Mutating a minibinder against a Paenibacillus LytTR-type protein

The starting design is an 87-residue minibinder that lays one of its strands alongside a strand of its target, an HTH LytTR-type domain-containing protein from Paenibacillus. The structures described here, like every gain, loss or lack of change in binding, are computed rather than measured.

Target sequence: MLQVSSAAPSRNVYEEFNPKLDAYYFKIGDYGLISFHGRNYTIKKRMSSADKAKLLSDSSFYRLTSNFYVNLDKITHIENQALYFKDKISGDKCIPVSRRTQEQIRRLLIKMNHIAI

Starting binder sequence: DEELEKELIKILKEKYGAEPAPAENGNPALVVIGFAGIKSLIVVEVNGKYQVAVPKGDIIIYYPEPTLLEALKIAVEVLEKAEKKAQ

Folding the sequences together gives this model.
């Protein structure tokens, strides 16, 4: 029997929040208010236009709609036109998508898996 | 569960200085002010469920929970971690 003496440290988002590492997806609300959806929490942050533009240009996030972005690094699988995330406890645990979007994301995820080779 | 809820509320009030206050939605809340680097922590009922809200700088962290007991557990956990970090 394997003994696991340590696991990867869990992140404490109160100490440091990093959208790429912590958010499964985010939604853009009115007046620059962005809701980041994590494993068992939601973080609301008001972002300047410059910070928002930097966030939206990050290749980790795929645009589903003008105000709904998903973290490609957090998708574990795609099935029946829905995106699934590992260990998501609260909120939407899967995200329905169109057939076209499903295929686009599948192609992106295949590319990402081949980059390290 | 009701006995553990009372104990957790006692801990919040006696150790962390929690006080009852109305939330912005008008519902009763339990609020901790100025503990171990946390500006405030709010336990409140929202839409038949509970949440712990923790403002920090330019963000607000929300922990939605299905019951008061689970929200109280999260509240104590957050405060314990903050206390430990401040040590």
């Amino acid at each position: 029997m394997l003994q696991v003496s340590s696991a990867a440290p869990s992140r404490n988002v109160y100490e440091e929040f990093n959208p790429k590492l912590d958010a499964y997806y985010f939604k853009i609300g009115d007046y620059g208010l962005i809701s980041f959806h994590g494993r068992n929490y939601t973080i609301k942050k008001r972002m300047s236009s410059a910070d928002k533009a930097k966030l939206l240009s990050d290749s980790s996030f795929y645009r589903l709609t003008s105000n709904f972005y998903v973290n490609l690094d957090k998708i574990t699988h795609i099935e029946n036109q829905a995106l699934y995330f590992k260990d998501k406890i609260s909120g939407d645990k899967c995200i329905p998508v169109s057939r076209r979007t499903q295929e686009q994301i599948r192609r992106l995820l295949i590319k990402m898996n081949h980059i390290a080779i | 569960d009701e006995e553990l809820e009372k104990e957790l509320i006692k801990i919040l009030k006696e150790k962390y200085g929690a006080e009852p206050a109305p939330a912005e939605n008008g519902n009763p809340a339990l609020v901790v002010i100025g503990f171990a680097g946390i500006k405030s922590l709010i336990v409140v009922e929202v839409n038949g469920k509970y949440q712990v809200a923790v403002p920090k700088g330019d963000i607000i962290i929300y922990y939605p929970e299905p019951t008061l007991l689970e929200a109280l557990k999260i509240a104590v956990e957050v405060l314990e971690k903050a206390e430990k970090k401040a040590q």

Binder Ile60 and Tyr62 form backbone hydrogen bonds with target Lys44 and Thr42, while binder Ile59, Ile61 and Tyr63 cover target Lys45, Ile43 and Tyr41. Nearby, a target loop presents Tyr14 to binder Ile38, Val54, Lys56 and Ile61. All mutations are in the binder, and each variant is made from, and compared with, the running best.

The first variant, I59M, changes a loop isoleucine that rests on target Ile43 and Lys45. It is predicted to bind more tightly and becomes the running best. Methionine keeps those contacts and adds target Phe17, while binder Asp58 settles against target Lys45. The longer, unbranched side chain probably reaches nonpolar surface that isoleucine cannot.

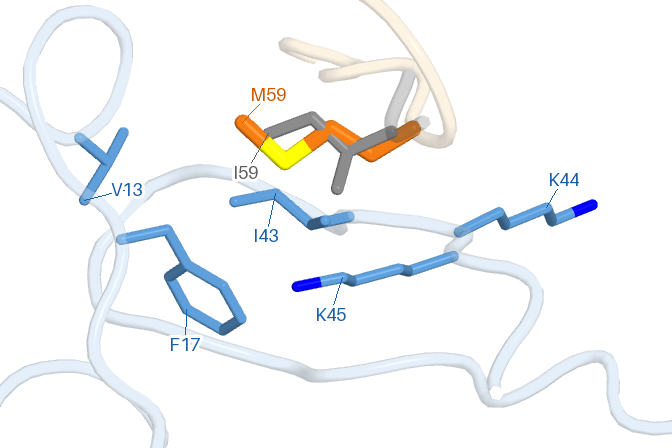
I59M, with the old side chain gray, the new one orange, and target Val13, Phe17, Ile43, Lys44 and Lys45 blue. These views use one predicted model apiece and draw its polar contacts as dashes; some don't hold up in repeat predictions, and the text doesn't count them.

V43I/I60T alters Val43, which has no lasting target contact, and Ile60, whose backbone pairs with target Lys44. The model finds binding more likely, and both mutations are kept. Thr60 preserves the pairing, and binder Ile61 gains contact with target Tyr41. Threonine is β-branched and suits a strand, though neither mutation can be credited alone.

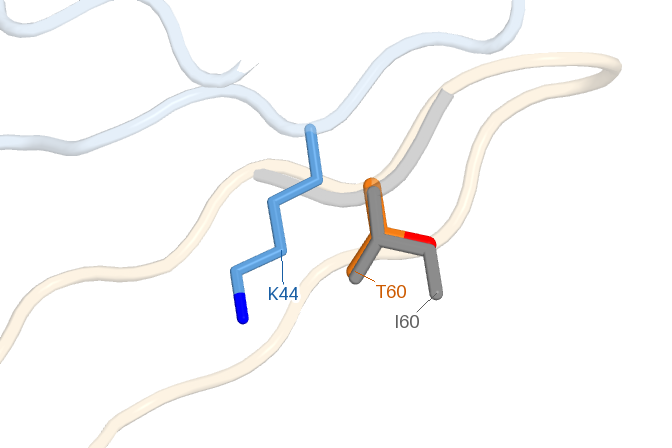
I60T beside target Lys44.

In Y62Q/Y63F, the first tyrosine pairs with target Thr42 and leans on Lys44, and the second lies against target Asn40 and Tyr41. Predicted binding is much weaker, so the variant is dropped. Gln62 retains its predecessor's contacts, but Phe63 loses target Asn40, and binder Ile61 leaves target Val13 and Tyr41. One or both tyrosines may help seat the strand.

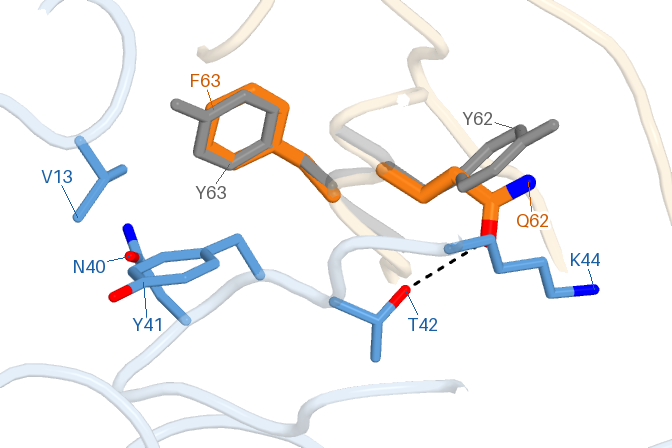
Y62Q/Y63F with target Val13, Asn40, Tyr41, Thr42 and Lys44.

V78L/K81Q changes two residues of the second helix, neither in steady contact with the target. This variant is predicted to bind more tightly and is carried forward. The new side chains make no steady contact in this structure either, leaving the gain unexplained.

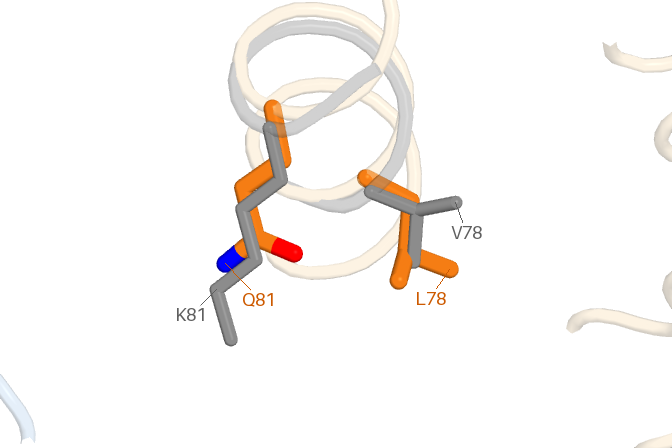
V78L/K81Q, with no target residue near enough to show.

P64D/I74Q replaces a strand proline that grazes target Asn40, Tyr41 and Ser90, and a helix isoleucine that grazes target Asn40. Binding becomes more likely by the model, making this the running best. Asp64 pairs its backbone with target Asn40, which Gln74 still only brushes. Binder Glu65 and Gln81 gain hydrogen bonds to target Asn40 and Asn12, and binder Lys85 forms a salt bridge with target Glu15, although binder Asp58 and Ile61 lose some contacts. Proline lacks a backbone NH, so its removal plausibly lets the strand pairing extend.

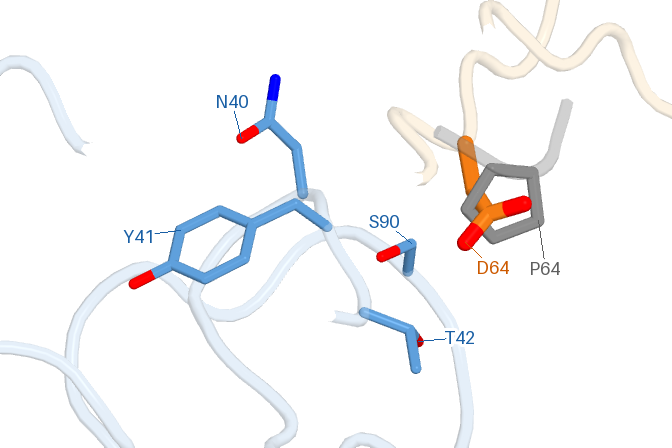
P64D among target Asn40, Tyr41, Thr42 and Ser90.

L41F enlarges a residue of the binder's third strand that has no regular contact with the target. The variant is predicted to bind more weakly, and leucine stays. Phenylalanine finds no target partner either; any effect may come through the binder's own packing.

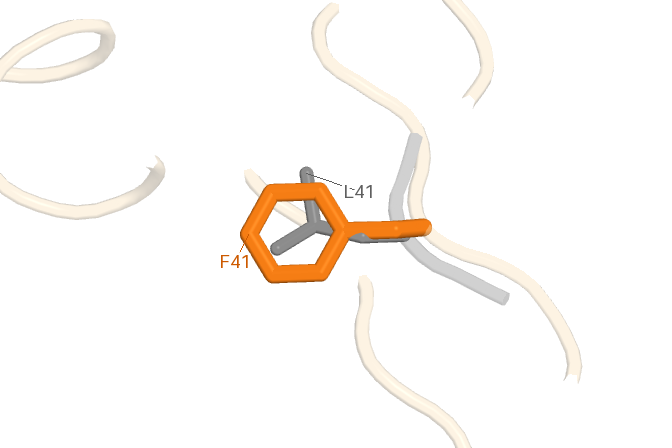
L41F, with no target residue in drawing range.

P22E/T67S changes a first-strand proline and a loop threonine, both outside the interface. The model rates it less likely to bind, and it is set aside. Neither new residue engages the target, so the contacts offer no reason.

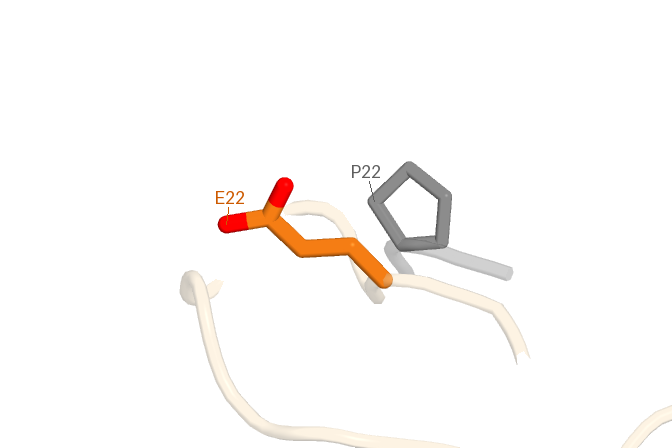
P22E, shown without target residues because none is close.

Y62W/K85Y replaces the tyrosine lying across target Thr42 and Lys44 and the helix lysine that forms a salt bridge with target Glu15. Binding is predicted to be far weaker, and neither mutation is kept. Trp62 holds the same contacts, but Tyr85 trades the salt bridge for packing against target Tyr14. The binder shifts, and its Val54 and Lys56 lose that tyrosine. Added bulk at either site may be responsible.

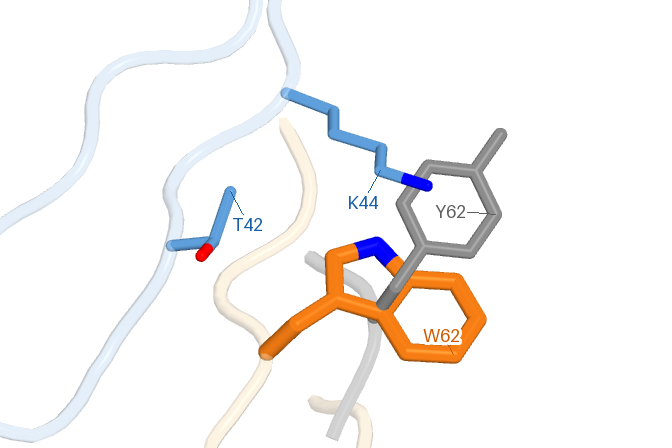
Y62W next to target Thr42 and Lys44.

D58N/Y63S alters Asp58, which touches target Lys45, and Tyr63, which covers target Tyr41. The result is much less likely to bind, by the model, and is discarded. Asn58 gains hydrogen bonds to the backbone of target Arg46, but Ser63 hardly reaches the target, and binder Glu65 and Gln81 lose their hydrogen bonds to it. Losing the ring may cost more than the new bonds return.

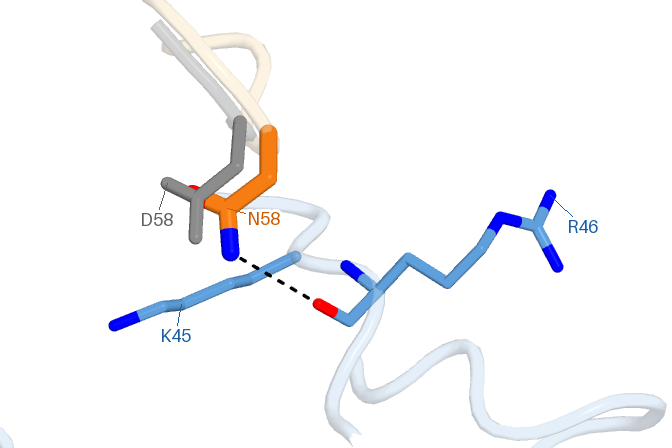
D58N with target Lys45 and Arg46.

D58W/M59Y puts aromatic rings in place of Asp58, on target Lys45, and Met59, on target Phe17, Ile43 and Lys45. Predicted binding weakens sharply, leaving the running best unchanged. Trp58 has no stable partner, Tyr59 misses target Phe17, and binder Thr60 loses its pairing with target Lys44. Rigid rings seem to fit this loop poorly.

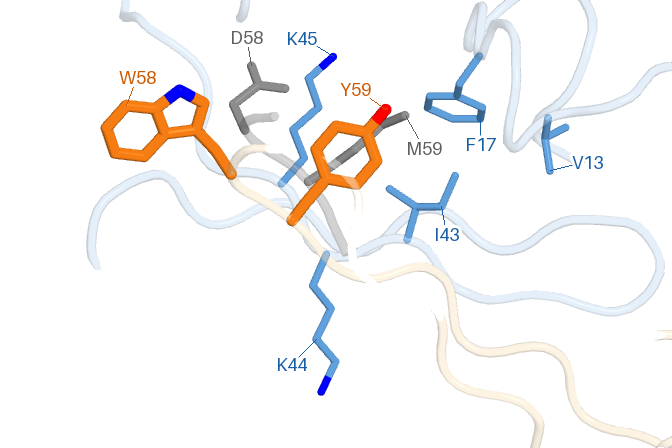
D58W/M59Y facing target Phe17, Ile43, Lys44 and Lys45.

M59H/L78Y changes the same methionine along with Leu78, which in the running best now lies against target Tyr14. The model makes this variant far less likely to bind, and it is not retained. Tyr78 still meets target Tyr14, but binder Val54 no longer does. His59 lacks the contact with target Phe17, and binder Asp64 loses its pairing with target Asn40. A more polar residue at 59 and crowding at 78 are both possible causes.

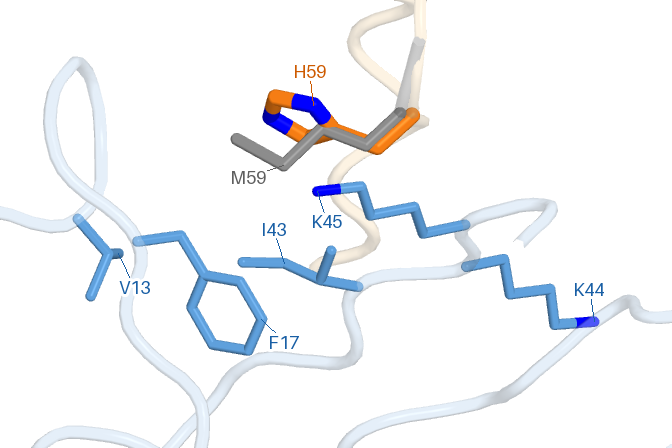
M59H with target Val13, Phe17, Ile43 and Lys45.

S40Y/P55D replaces Ser40, which has no steady target contact, and Pro55, which skims target Tyr14. Tighter binding is predicted, and both mutations join the running best. Neither new residue holds the target directly. Binder Gln81 gains packing against target Tyr14, while binder Lys56, Asp58 and Lys85 give up contacts. The benefit is presumably indirect, and these changes do not clearly explain it.

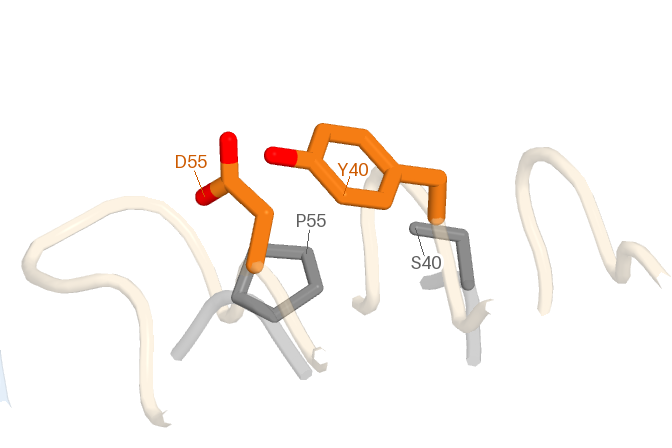
S40Y/P55D, with no target residue close enough to appear.

Y62E/Y63N exchanges the strand tyrosines, now on target Thr42 and Lys44 and on target Val13 and Tyr41 respectively, for smaller polar residues. The variant is predicted to bind much more weakly, so the tyrosines remain. Glu62 keeps only the backbone pairing and forms no salt bridge with target Lys44. Asn63 hydrogen-bonds to target Asn40 but loses Val13. Polar groups appear to be a poor substitute for broad ring surfaces here.

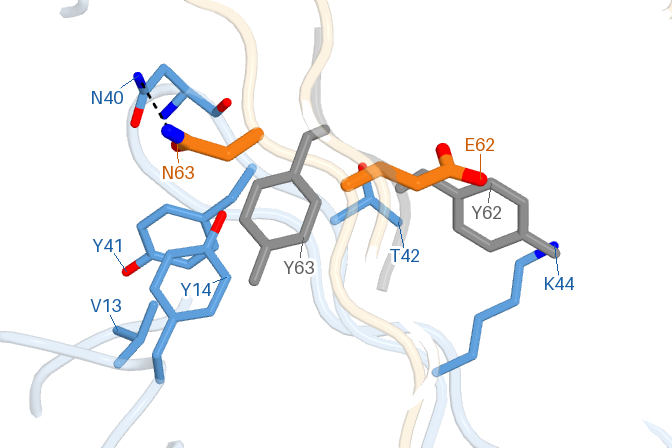
Y62E/Y63N alongside target Val13, Tyr14, Asn40, Tyr41, Thr42 and Lys44.

M59I/T60Y restores isoleucine where methionine touches target Phe17, Ile43 and Lys45, and replaces the threonine paired with target Lys44. By the model, binding is far less likely, and the variant is rejected. Tyr60 keeps the backbone pairing, but Ile59 loses target Phe17. This agrees with the first variant, although Tyr60 may add to the loss.

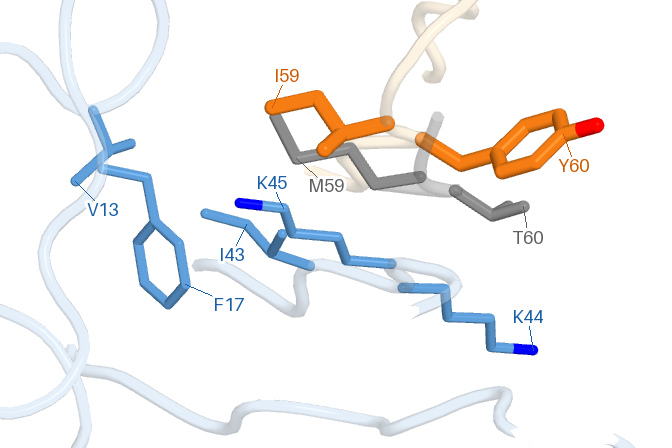
M59I/T60Y near target Phe17, Ile43, Lys44 and Lys45.

I38F/I61W enlarges Ile38, now only brushing target Tyr14, and Ile61, which sits against target Tyr14 and Ile43. It is much less likely to bind, by the model, and goes no further. The binder cannot be placed reliably, so no new contacts can be described. Tryptophan may be too large for the middle of the interface, but its effect is not isolated.

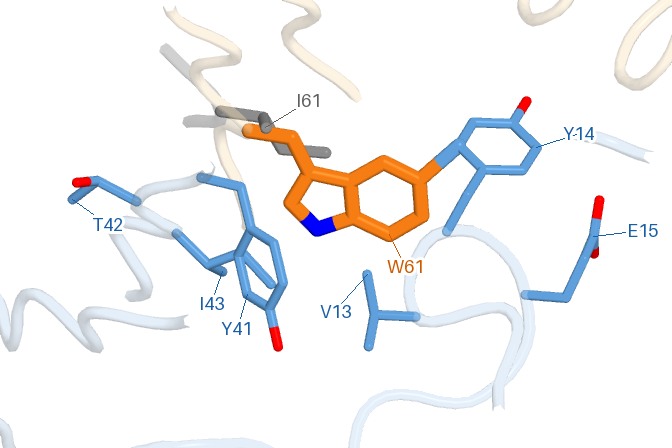
I61W amid target Val13, Tyr14, Tyr41 and Ile43.

K56Y/Q81E changes two residues that flank target Tyr14, with Gln81 also hydrogen-bonding to target Asn12. Much weaker binding is predicted, and the running best stands. Tyr56 takes over the bond to Asn12, which Glu81 merely touches. The binder moves, taking its Val54 and Leu78 off target Tyr14 and its Met59 off target Phe17. New contacts from binder Asp58 and Met59 to Tyr14 apparently do not compensate.

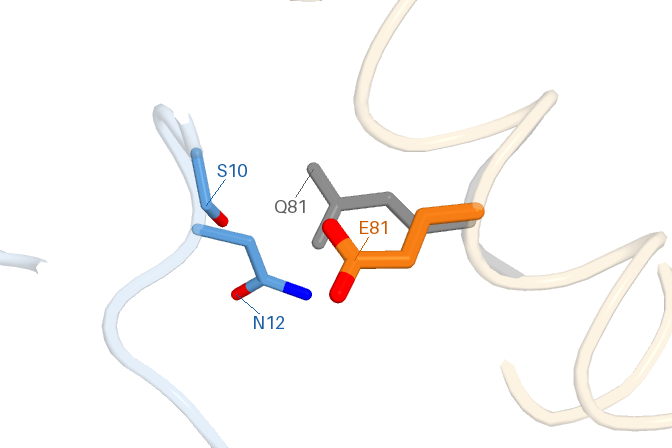
Q81E with target Ser10 and Asn12, the old binder overlaid on the new pose.

Y62Q/L78G removes the ring lying on target Thr42 and Lys44 and the leucine side chain against target Tyr14. The modelled likelihood of binding falls steeply, and both mutations are dropped. Gln62 retains only backbone pairing, Gly78 scarcely meets the target, and binder Met59 loses target Phe17. Lost packing is a likely cause, and glycine may also loosen the helix.

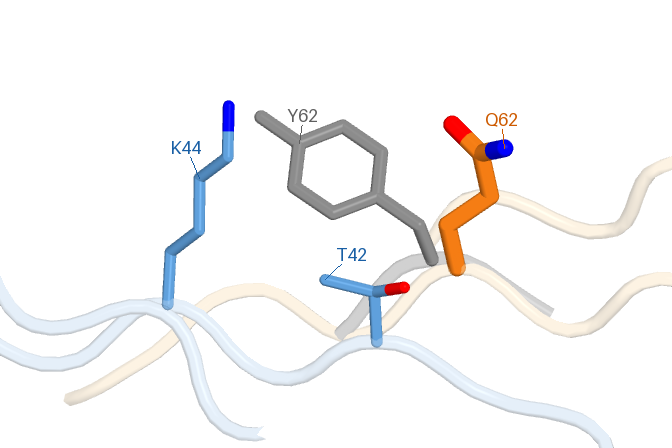
Y62Q opposite target Thr42 and Lys44.

D64E lengthens an aspartate that bonds through its backbone to target Asn40 and both touches and hydrogen-bonds to target Ser90. Predicted binding is essentially unchanged, so Asp64 stays. Glutamate makes the same contacts, suggesting that this end of the strand has room for either length.

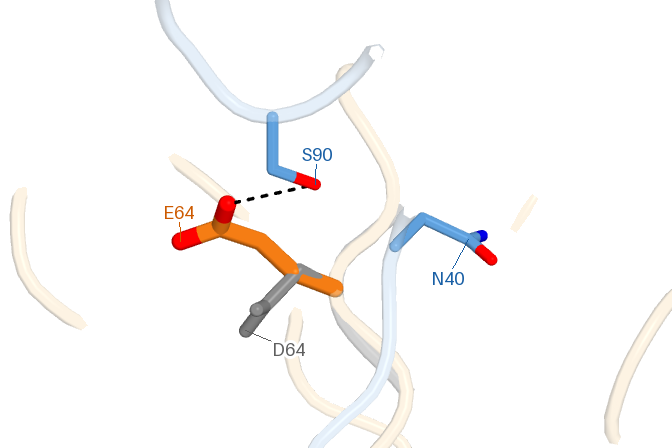
D64E with target Asn40 and Ser90.

E19I/M59E changes Glu19, outside the interface, and Met59, on target Phe17, Ile43 and Lys45. The variant is predicted to bind far more weakly and is not adopted. Ile19 makes no steady contact, while Glu59 gains a salt bridge to target Lys45 but loses Phe17. The charge pair probably cannot replace nonpolar packing, though Ile19 may contribute to the loss.

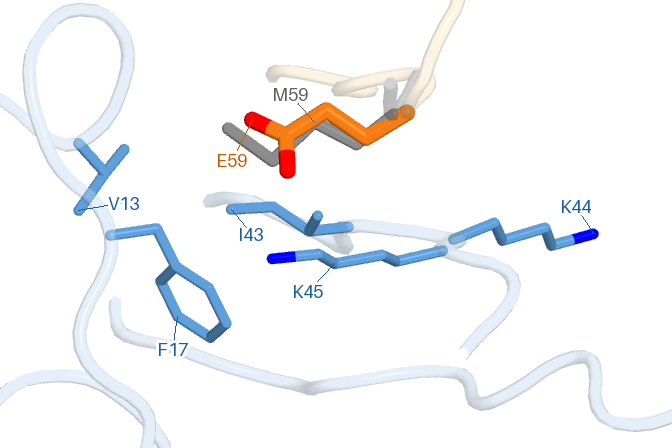
M59E beside target Val13, Phe17, Ile43 and Lys45.

The best design overall is the one reached with S40Y/P55D. It carries S40Y/V43I/P55D/I59M/I60T/P64D/I74Q/V78L/K81Q, has a confidently modelled interface, and is predicted to bind much more tightly than the starting design.

Final binder sequence: DEELEKELIKILKEKYGAEPAPAENGNPALVVIGFAGIKYLIIVEVNGKYQVAVDKGDMTIYYDEPTLLEALKQAVELLEQAEKKAQ

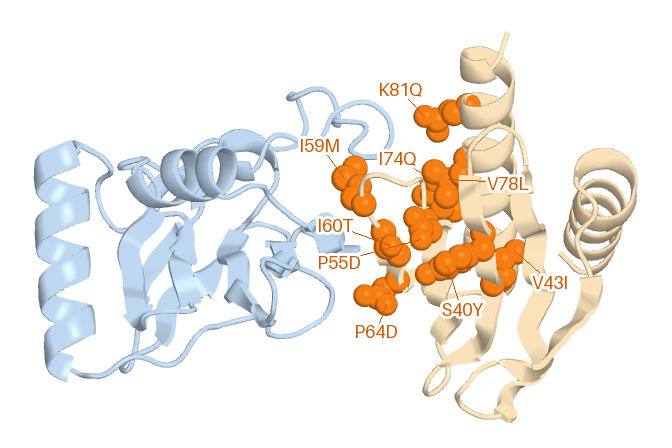
The final complex, with the target pale blue, the binder pale orange, and side chains that differ from the start as orange spheres.

Against this target, the predictions favor a binder strand whose positions 60, 62 and 64 pair with the backbone of target Lys44, Thr42 and Asn40. Threonine serves at 60, and either aspartate or glutamate at 64, where proline makes no such pairing. The clearest side-chain preference is for methionine at binder position 59, the only residue tried there that reaches target Phe17. The favored strand also keeps Ile61 against target Tyr14 and Ile43, Tyr62 across target Thr42 and Lys44, and Tyr63 on target Val13 and Tyr41. Beside it, binder Val54, Lys56, Leu78 and Gln81 surround target Tyr14 with nonaromatic side chains, and Gln81 hydrogen-bonds to target Asn12.

The predictions disfavor rings or a negative charge at binder position 59, replacement of the strand tyrosines, and bulky aromatics around target Tyr14, although these cautions all rest on paired mutations. They favor preserving close nonpolar packing and continuous strand pairing over adding a hydrogen bond or salt bridge at their expense.